How can a nanobody grip a surface where oily side chains lie among charged and polar ones? It has to cover the former while leaving the latter with partners or access to water. That is the problem posed by this site on the glucose-subfamily IIA component of the PTS system. All structures and outcomes here come from computer prediction, so real binding may differ.

The target sequence: MNTQDNINEQNQQSVILKAVVDGDIIPIDDVEDAIFSERMIGDGYGIIPKSSIIYSPVEGMISEVAVTKHAYYIELDSGYKILIHIGENTVLLNGEGFSTQVEKGDHITVGEQLGKVDLDFLKEKGYDVTISVIFLFDKSLSLEVDVHPQTDATAMDTIACQVTYQKAEPLN

The starting nanobody: QVQLVESGGGLVQAGGSLRLSCAASGFTISDYAAAWYRQAPGKEREWVAAISLVGDRTKYADSVKGRFTISRDNAKNTVYLQMNSLKPEDTAVYYCYVFTLNEYWGQGTQVTVSA

Structure prediction before any mutation:
């Protein structure tokens, strides 16, 4: 009985994503940018930040840092990616209000600092500061996300969501 | 070289139709979700429509719902916006947007809708 099930045991994995910042964890549905809230690129959670330091919710490799430092892509050992997107339309700030301590190719651990955002500056310029943390879709991916909405979450302590993922089987 | 090129804009009378195209080169557009944005003179850029990477989900701003249709042809590496029942308020530069590494934008195509 134990040998018949070996093929499928390695296809399903899970990851816990903690709050990347102090703030209010919200369902992704409540993020105003439709790219995120309608799950156009993946599934995850939103957080309305109350602090300025953004931490990694996962161990992996930094596969990209946006030129303007408002977004990070982290590759898990599975090869799938997490997007951390700071604010909405914040690419238009051309890097003003952002700084980072990481670059493409760096190894990152859970709770390590990715970067900083000047929340007062973003708000003064009229930008939505909500952060989206997204497990990205892949063509062969089955993904389920269970979000734990909560006010006053603590960075790298409060569980924001649990992600269950596996390689999707062809229909034939 | 990674590039997005919008085309199909122009001058059209109110009630008319246009089809915008966004051709990608230097990368495979089917790996990413895509969107259309627009910007009228003196206004902020606004979201218009989005389509998932598979094409099974579409979403529209309320101002265009029922009149505009976003689609993709992944074999042609292209995203489309079919704009019907055009109004003067739709006058803007239309930008293709692909959510990729470094968030690529196209250069834009002008749509002008006359009364």
């Amino acid at each position: 009985m134990n040998t018949q099930d070996n093929i499928n045991e390695q296809n399903q994995q899970s990851v816990i994503l903690k709050a990347v910042v102090d703030g209010d964890i919200i369902p992704i549905d409540d993020v105003e940018d439709a790219i995120f809230s309608e799950r156009m690129i993946g599934d995850g959670y939103g957080i309305i930040p109350k602090s300025s330091i953004i931490y990694s919710p996962v161990e992996g490799m930094i596969s990209e840092v946006a030129v303007t430092k408002h977004a990070y892509y982290i590759e898990l050992d599975s090869g799938y990616k997490i997007l951390i997107h700071i604010g909405e339309n914040t690419v238009l700030l051309n890097g003003e209000g952002f700084s980072t301590q990481v670059e493409k190719g760096d190894h990152i651990t859970v709770g390590e600092q990715l970067g900083k955002v000047d929340l007062d500056f973003l708000k003064e310029k009229g930008y939505d500061v909500t952060i989206s943390v997204i497990f990205l879709f892949d063509k062969s991916l089955s993904l389920e996300v269970d979000v734990h909405p909560q006010t006053d979450a603590t960075a790298m302590d409060t569980i924001a969501c649990q992600v269950t993922y596996q390689k999707a089987e062809p229909l034939n | 070289q990674v590039q997005l090129v919008e085309s199909g804009g122009g001058l059209v009378q109110a009630g008319g139709s246009l089809r915008l195209s966004c051709a990608a080169s230097g990368f495979t557009i089917s790996d990413y979700a895509a969107a259309w944005y627009r910007q009228a003179p003196g206004k902020e850029r606004e979201w218009v429509a989005a389509i998932s990477l598979v094409g099974d989900r579409t979403k529209y701003a309320d101002s265009v719902k029922g009149r505009f249709t976003i689609s993709r042809d992944n074999a042609k590496n292209t995203v489309y916006l079919q704009m019907n029942s055009l109004k003067p308020e739709d006058t803007a530069v239309y930008y293709c947007y692909v959510f990729t590494l470094n968030e690529y934008w196209g250069q834009g195509t002008q749509v002008t809708v006359s009364a």

Numbering runs sequentially along each chain and follows no antibody scheme.

## Design 1: Ile29 and Lys59

Is the binder predicted to gain or lose affinity with I29S and K59H? It gains, and this becomes the running best. In CDR2, His59 trades lysine's salt bridge to the target's Glu38 for a hydrogen bond and still rests against it. Position 29 in CDR1 has no stable contact either way. Elsewhere, the binder's Tyr37 and Tyr97 engage the target's Asp33 and Ile35, respectively. Neither replacement can take sole credit.

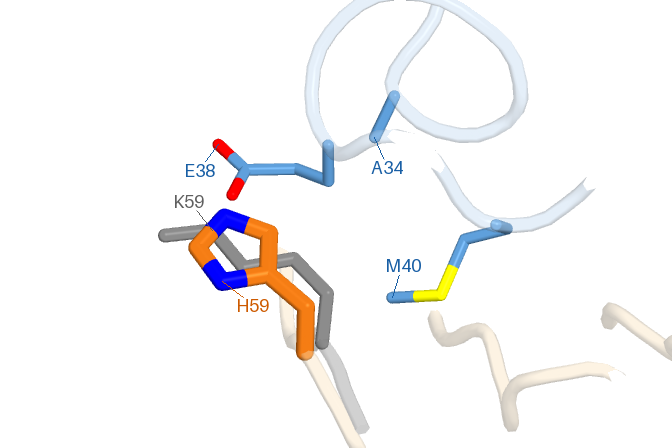
K59H near the target's Ala34, Glu38 and Met40, with the old side chain gray, the new one orange and target residues blue. In every panel, a dashed line is a polar contact in that particular model; a bond that most other predictions lack is treated as absent in the text.

## Design 2: Ala35 and Arg57

In the model, do A35F and R57G tighten or loosen the complex? They loosen it. Phe35 in CDR1 settles against the target's Ile35, but Gly57 in CDR2 gives up arginine's hydrogen bonds to the backbone of the target's Glu38 and Arg39. The binder shifts, losing contacts with the target's Asp33, Ala34 and Met40. Either added bulk or lost bonds could be responsible.

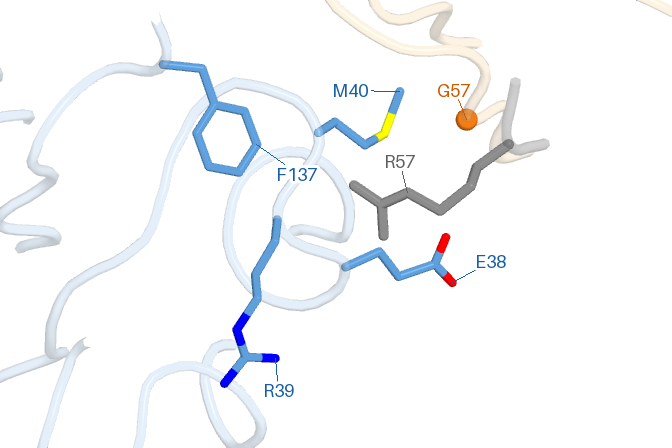
R57G near the target's Glu38, Arg39 and Met40.

## Design 3: Leu53 and Tyr97

What is the expected outcome of L53R and Y97F? Binding is likely comparable, so the running best stays. Arg53 in CDR2 leans on the target's Phe137, which leucine only grazes. Phe97 in CDR3 keeps tyrosine's contact with the target's Ile35, suggesting that the ring suffices here.

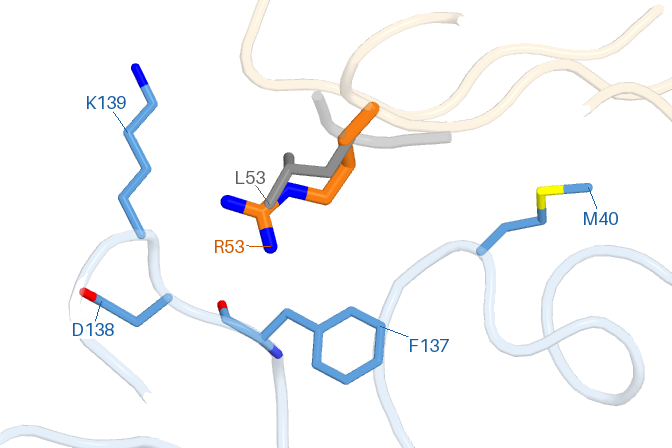
L53R near the target's Met40 and Phe137.

## Design 4: Phe99

Does F99Y give the target a stronger predicted partner? No, a weaker one. Phe99 in CDR3 nestles among the target's Ile41, Tyr73, Leu83 and Leu136. Tyrosine loses Leu83, and the binder's Arg57 loses its bonds to the target backbone. A hydroxyl probably sits poorly in such oily surroundings.

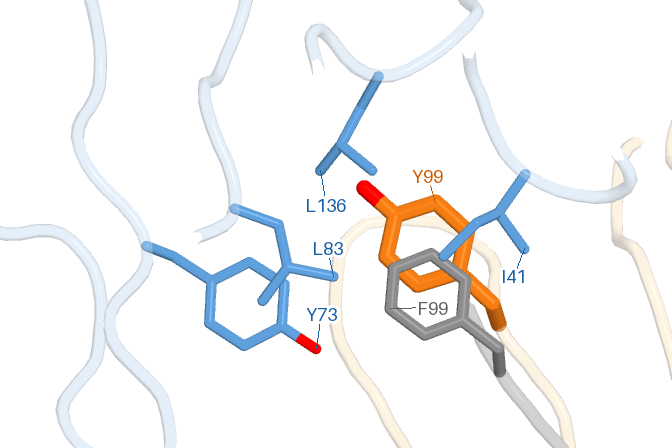
F99Y among the target's Ile41, Tyr73, Leu83 and Leu136.

## Design 5: Thr58 and Glu103

Do T58R and E103T weaken or strengthen modelled binding? They weaken it. Glu103 in CDR3 hydrogen-bonds to the target's His70 and His85, whereas the shorter threonine merely brushes Val91. Position 58 in CDR2 makes no lasting contact before or after, though neighboring Arg57 loses its bonds to the target backbone. The missing histidine bonds are a plausible cause, but this pair cannot establish that.

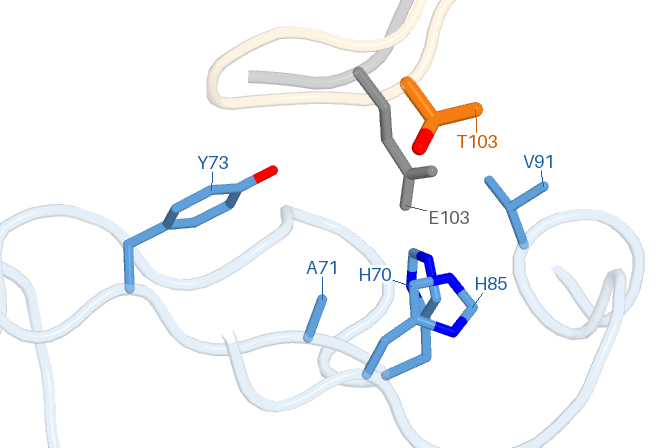
E103T near the target's His70, His85 and Val91.

## Design 6: Ser52

What is the predicted verdict on S52A? Much stronger binding, and a new running best. Ser52 in CDR2 hardly meets the target's Met40, while alanine packs against it. Removing the hydroxyl probably makes a better match for that nonpolar side chain. The binder's Val54 also gains contact with the target's Phe137 and Asp138.

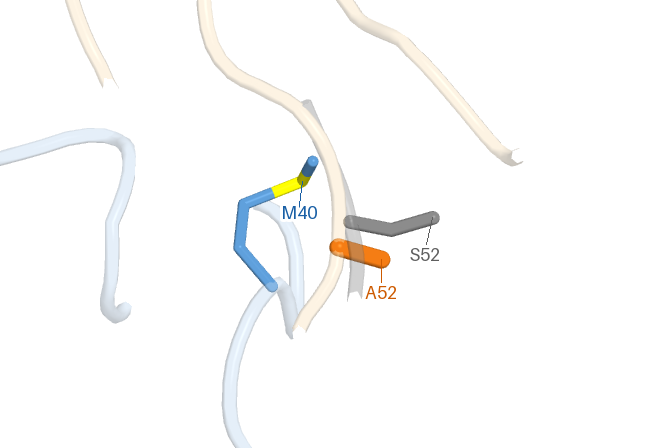
S52A beside the target's Met40.

## Design 7: Ala52 and Val54

Is affinity expected to rise or fall with A52G and V54G? It falls sharply. Gly52 keeps only a faint touch on the target's Met40, and Gly54 abandons valine's contacts with the target's Phe137, Asp138 and Lys139. Two glycines remove nonpolar surface and may also make CDR2 floppier.

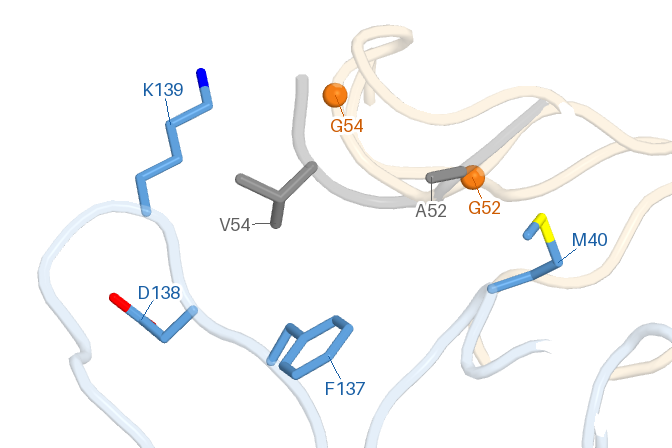
V54G and A52G near the target's Met40, Phe137, Asp138 and Lys139.

## Design 8: Ala52

Does A52G alone tighten or loosen the modelled complex? It loosens it, though less than the double replacement. Contact with the target's Met40 again fades. Alanine's methyl group therefore seems useful in itself, and the larger loss in design 7 suggests that the binder's Val54 contributes too.

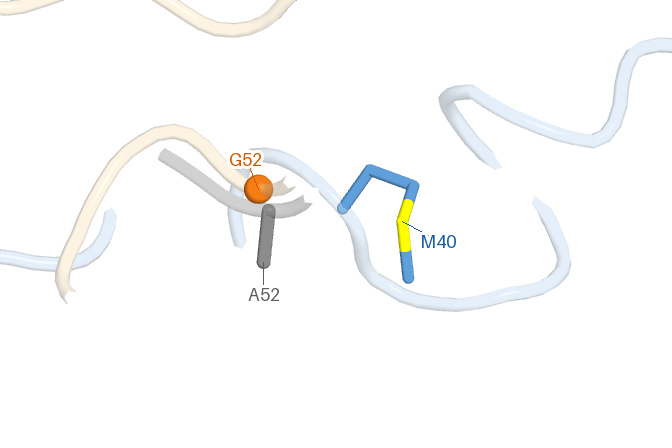
A52G beside the target's Met40.

## Design 9: Glu103

How is E103W expected to compare with the running best? Binding is likely much impaired. Tryptophan lies against the target's Ala66, His70 and His85 but loses glutamate's hydrogen bonds to both histidines. The binder's Asp31 also loses its salt bridge to the target's Lys139. Bulk appears a poor substitute for a carboxylate here.

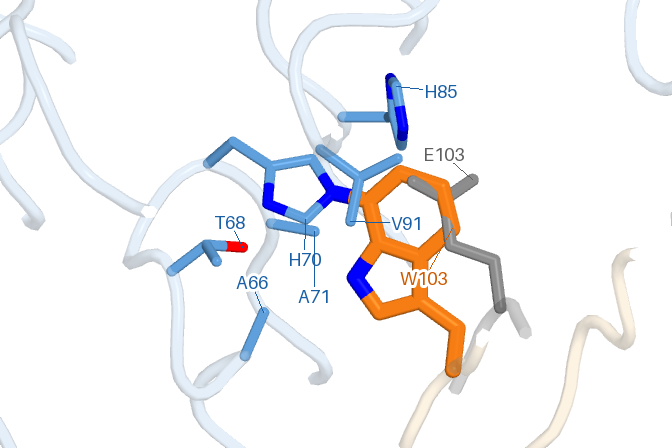
E103W near the target's Ala66, His70 and His85.

## Design 10: Asp31 and Glu103

Do D31P and E103Y make a stronger partner in the prediction? No, a far weaker one. Pro31 in CDR1 gives up the salt bridge to the target's Lys139, and Tyr103 rests on the target's His85 without either histidine bond. The binder moves, and its Ala52 and Leu53 lose contacts with the target's Met40. Either replacement could contribute.

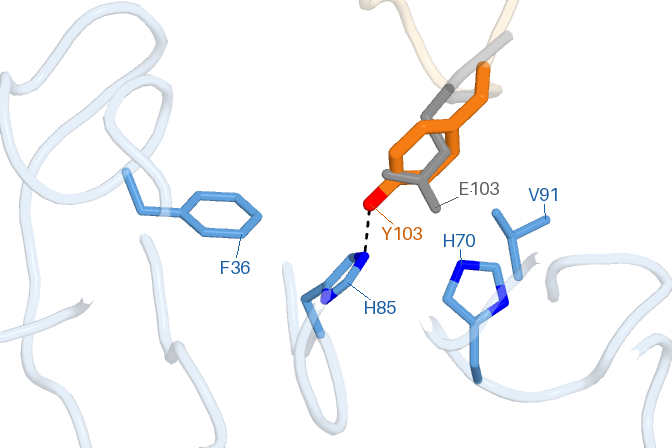
E103Y near the target's His70 and His85.

## Design 11: Ala50 and Thr100

Do A50L and T100R weaken or strengthen computed binding? They strengthen it greatly, giving a new running best. In CDR2, Leu50 extends alanine's contact with the target's Met40 to Ala34 and Glu38. In CDR3, where threonine has no steady partner, Arg100 forms a salt bridge with the target's Glu64, despite the like charge of Lys81 nearby. Both changes plausibly help, but their shares are unknown.

The binder also repositions. Its Ala33 meets the target's Ile35 and Met40, and its Tyr97 hydrogen-bonds to the target's Asp33, while its Asp31 releases the target's Lys139.

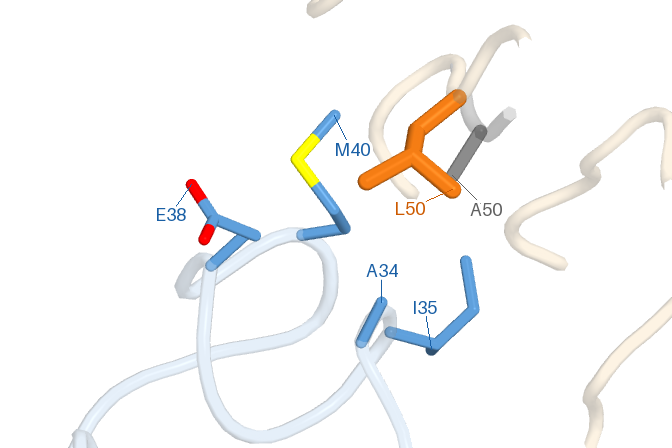
A50L among the target's Ala34, Ile35, Glu38 and Met40.

## Design 12: Leu101

What is the modelled verdict on L101F? Much weaker binding. Leu101 in CDR3 fits against the target's Glu64, Ala66, Ala71, Tyr72 and Tyr73. Phenylalanine keeps only Tyr73, including a backbone hydrogen bond, and the binder's Arg100 loses its salt bridge. The flat ring is probably the wrong shape for this spot.

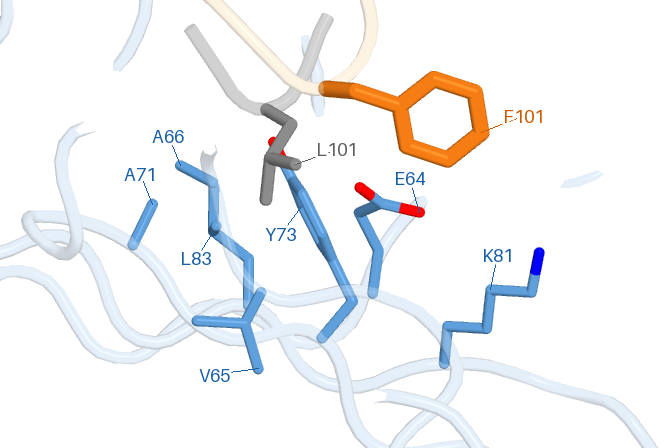
L101F near the target's Glu64, Ala66, Ala71 and Tyr73.

## Design 13: Tyr97

Does the Y97W variant gain or lose predicted affinity? It loses a great deal. Tryptophan still touches the target's Ile35 but drops the hydrogen bond to Asp33, and the binder's Ala33 parts from the target's Ile35 and Met40. Size may matter as well as the hydroxyl, since phenylalanine is tolerated in design 3, albeit in an earlier pose and alongside another replacement.

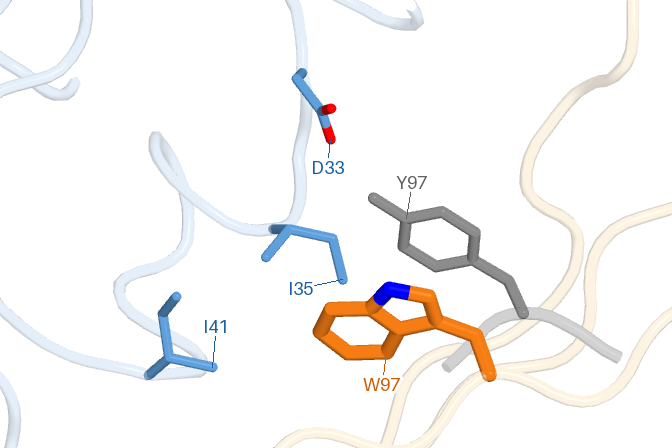
Y97W near the target's Asp33 and Ile35.

## Design 14: Leu50 and Asn102

In the model, do L50V and N102Q tighten or loosen the complex? They loosen it considerably. The shorter Val50 touches the target's Ile35 and Met40 but misses Ala34 and Glu38. Gln102 in CDR3 presses on the target's His70 and Val91, which asparagine only skims. Lost reach at position 50 may outweigh this, though the effects are not separated.

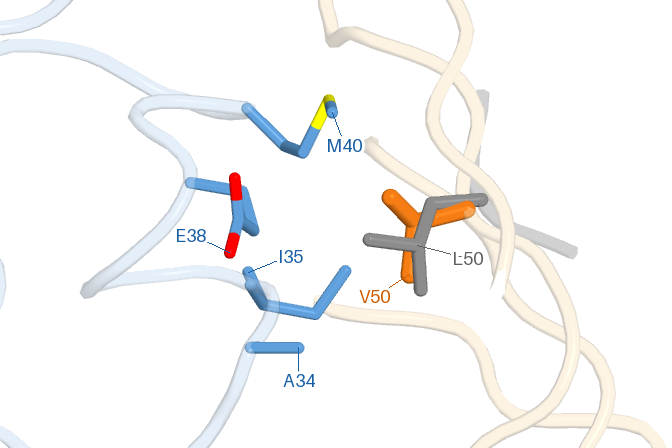
L50V among the target's Ala34, Ile35, Glu38 and Met40.

## Design 15: Leu101 and Asn102

What outcome is expected from L101D and N102W? Binding is likely far poorer. Asp101 retains the backbone hydrogen bond to the target's Tyr73 but none of leucine's packing. Trp102 leans on the target's Glu64, Ala66 and His70, while the binder's Arg100 loses its salt bridge. An acid near Glu64 may be unwelcome, though tryptophan could share the blame.

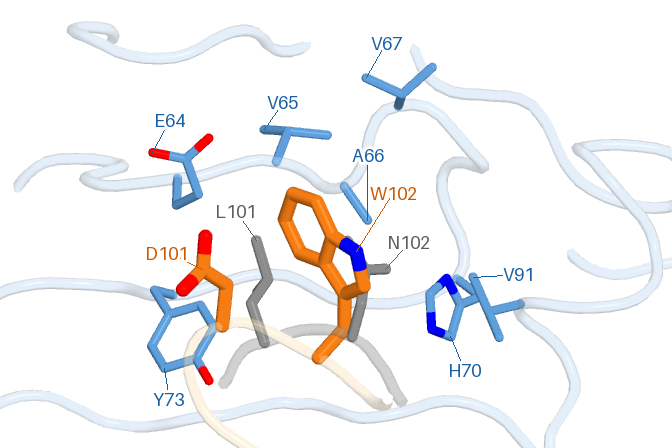
L101D and N102W near the target's Glu64, Ala66, His70 and Tyr73.

## Design 16: Leu101

Does L101S offer the target a stronger modelled partner? No, a much weaker one. Serine only grazes the target's Tyr73 and Lys81, losing both leucine's packing and the backbone bond. The binder shifts, and its Asp31 regains the salt bridge to the target's Lys139 without making up the loss. Leucine appears to anchor this loop.

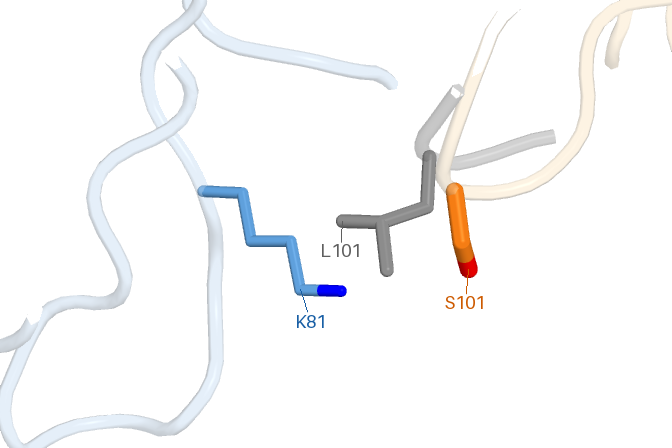
L101S near the target's Lys81, with the old binder laid onto the new pose.

## Design 17: Leu50

Does L50I weaken or strengthen predicted binding? It weakens it greatly. Isoleucine keeps the target's Ala34 and Met40 but misses Glu38. The binder's His59 and Glu103 lose hydrogen bonds to the target's Glu38 and His70, respectively, and Glu103 nears the like-charged target residue Asp33. Isoleucine, like valine, branches close to the backbone, so shape is the likely problem.

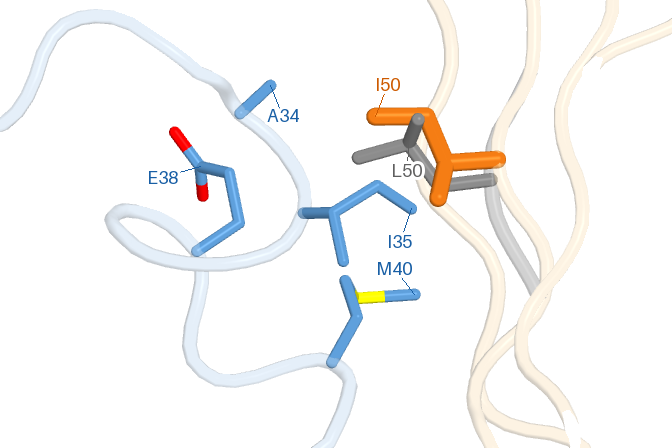
L50I among the target's Ala34, Glu38 and Met40.

## What the predictions favor

Which design is best overall? Design 11, which carries I29S, A50L, S52A, K59H and T100R and is predicted to bind far better than the start, with a confidently modelled interface.

Its sequence: QVQLVESGGGLVQAGGSLRLSCAASGFTSSDYAAAWYRQAPGKEREWVALIALVGDRTHYADSVKGRFTISRDNAKNTVYLQMNSLKPEDTAVYYCYVFRLNEYWGQGTQVTVSA

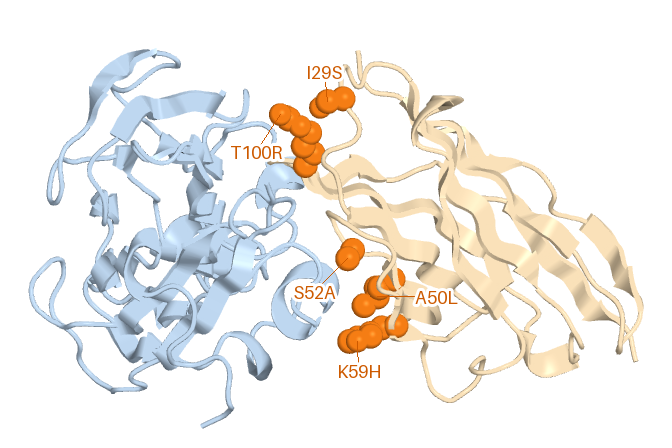
The final complex, with the target pale blue, the binder pale orange and side chains that differ from the start as orange spheres.

What does this target want from a binder? The predictions favor closely fitted nonpolar side chains: Leu50 and Ala52 against the target's Met40, Val54 by its Asp138, Phe99 among its Ile41 and Leu83, and Leu101 by its Ala66 and Tyr73. Around these, the favored binder supplies polar partners: Glu103 for the target's His70 and His85, Tyr97 for its Asp33, His59 for its Glu38, and Arg100 for its Glu64, with Arg57 bonding to the target backbone. Evidence for positions 54, 57, 59 and 100 comes only from paired replacements.

On the binder, the predictions argue against glycine at 52, a hydroxyl at 99, tryptophan at 97, early branching at 50, an aromatic or small polar residue at 101, and losing the carboxylate at 103. Being oily is not enough here, since even a swap between leucine and isoleucine costs much of the predicted gain in fit.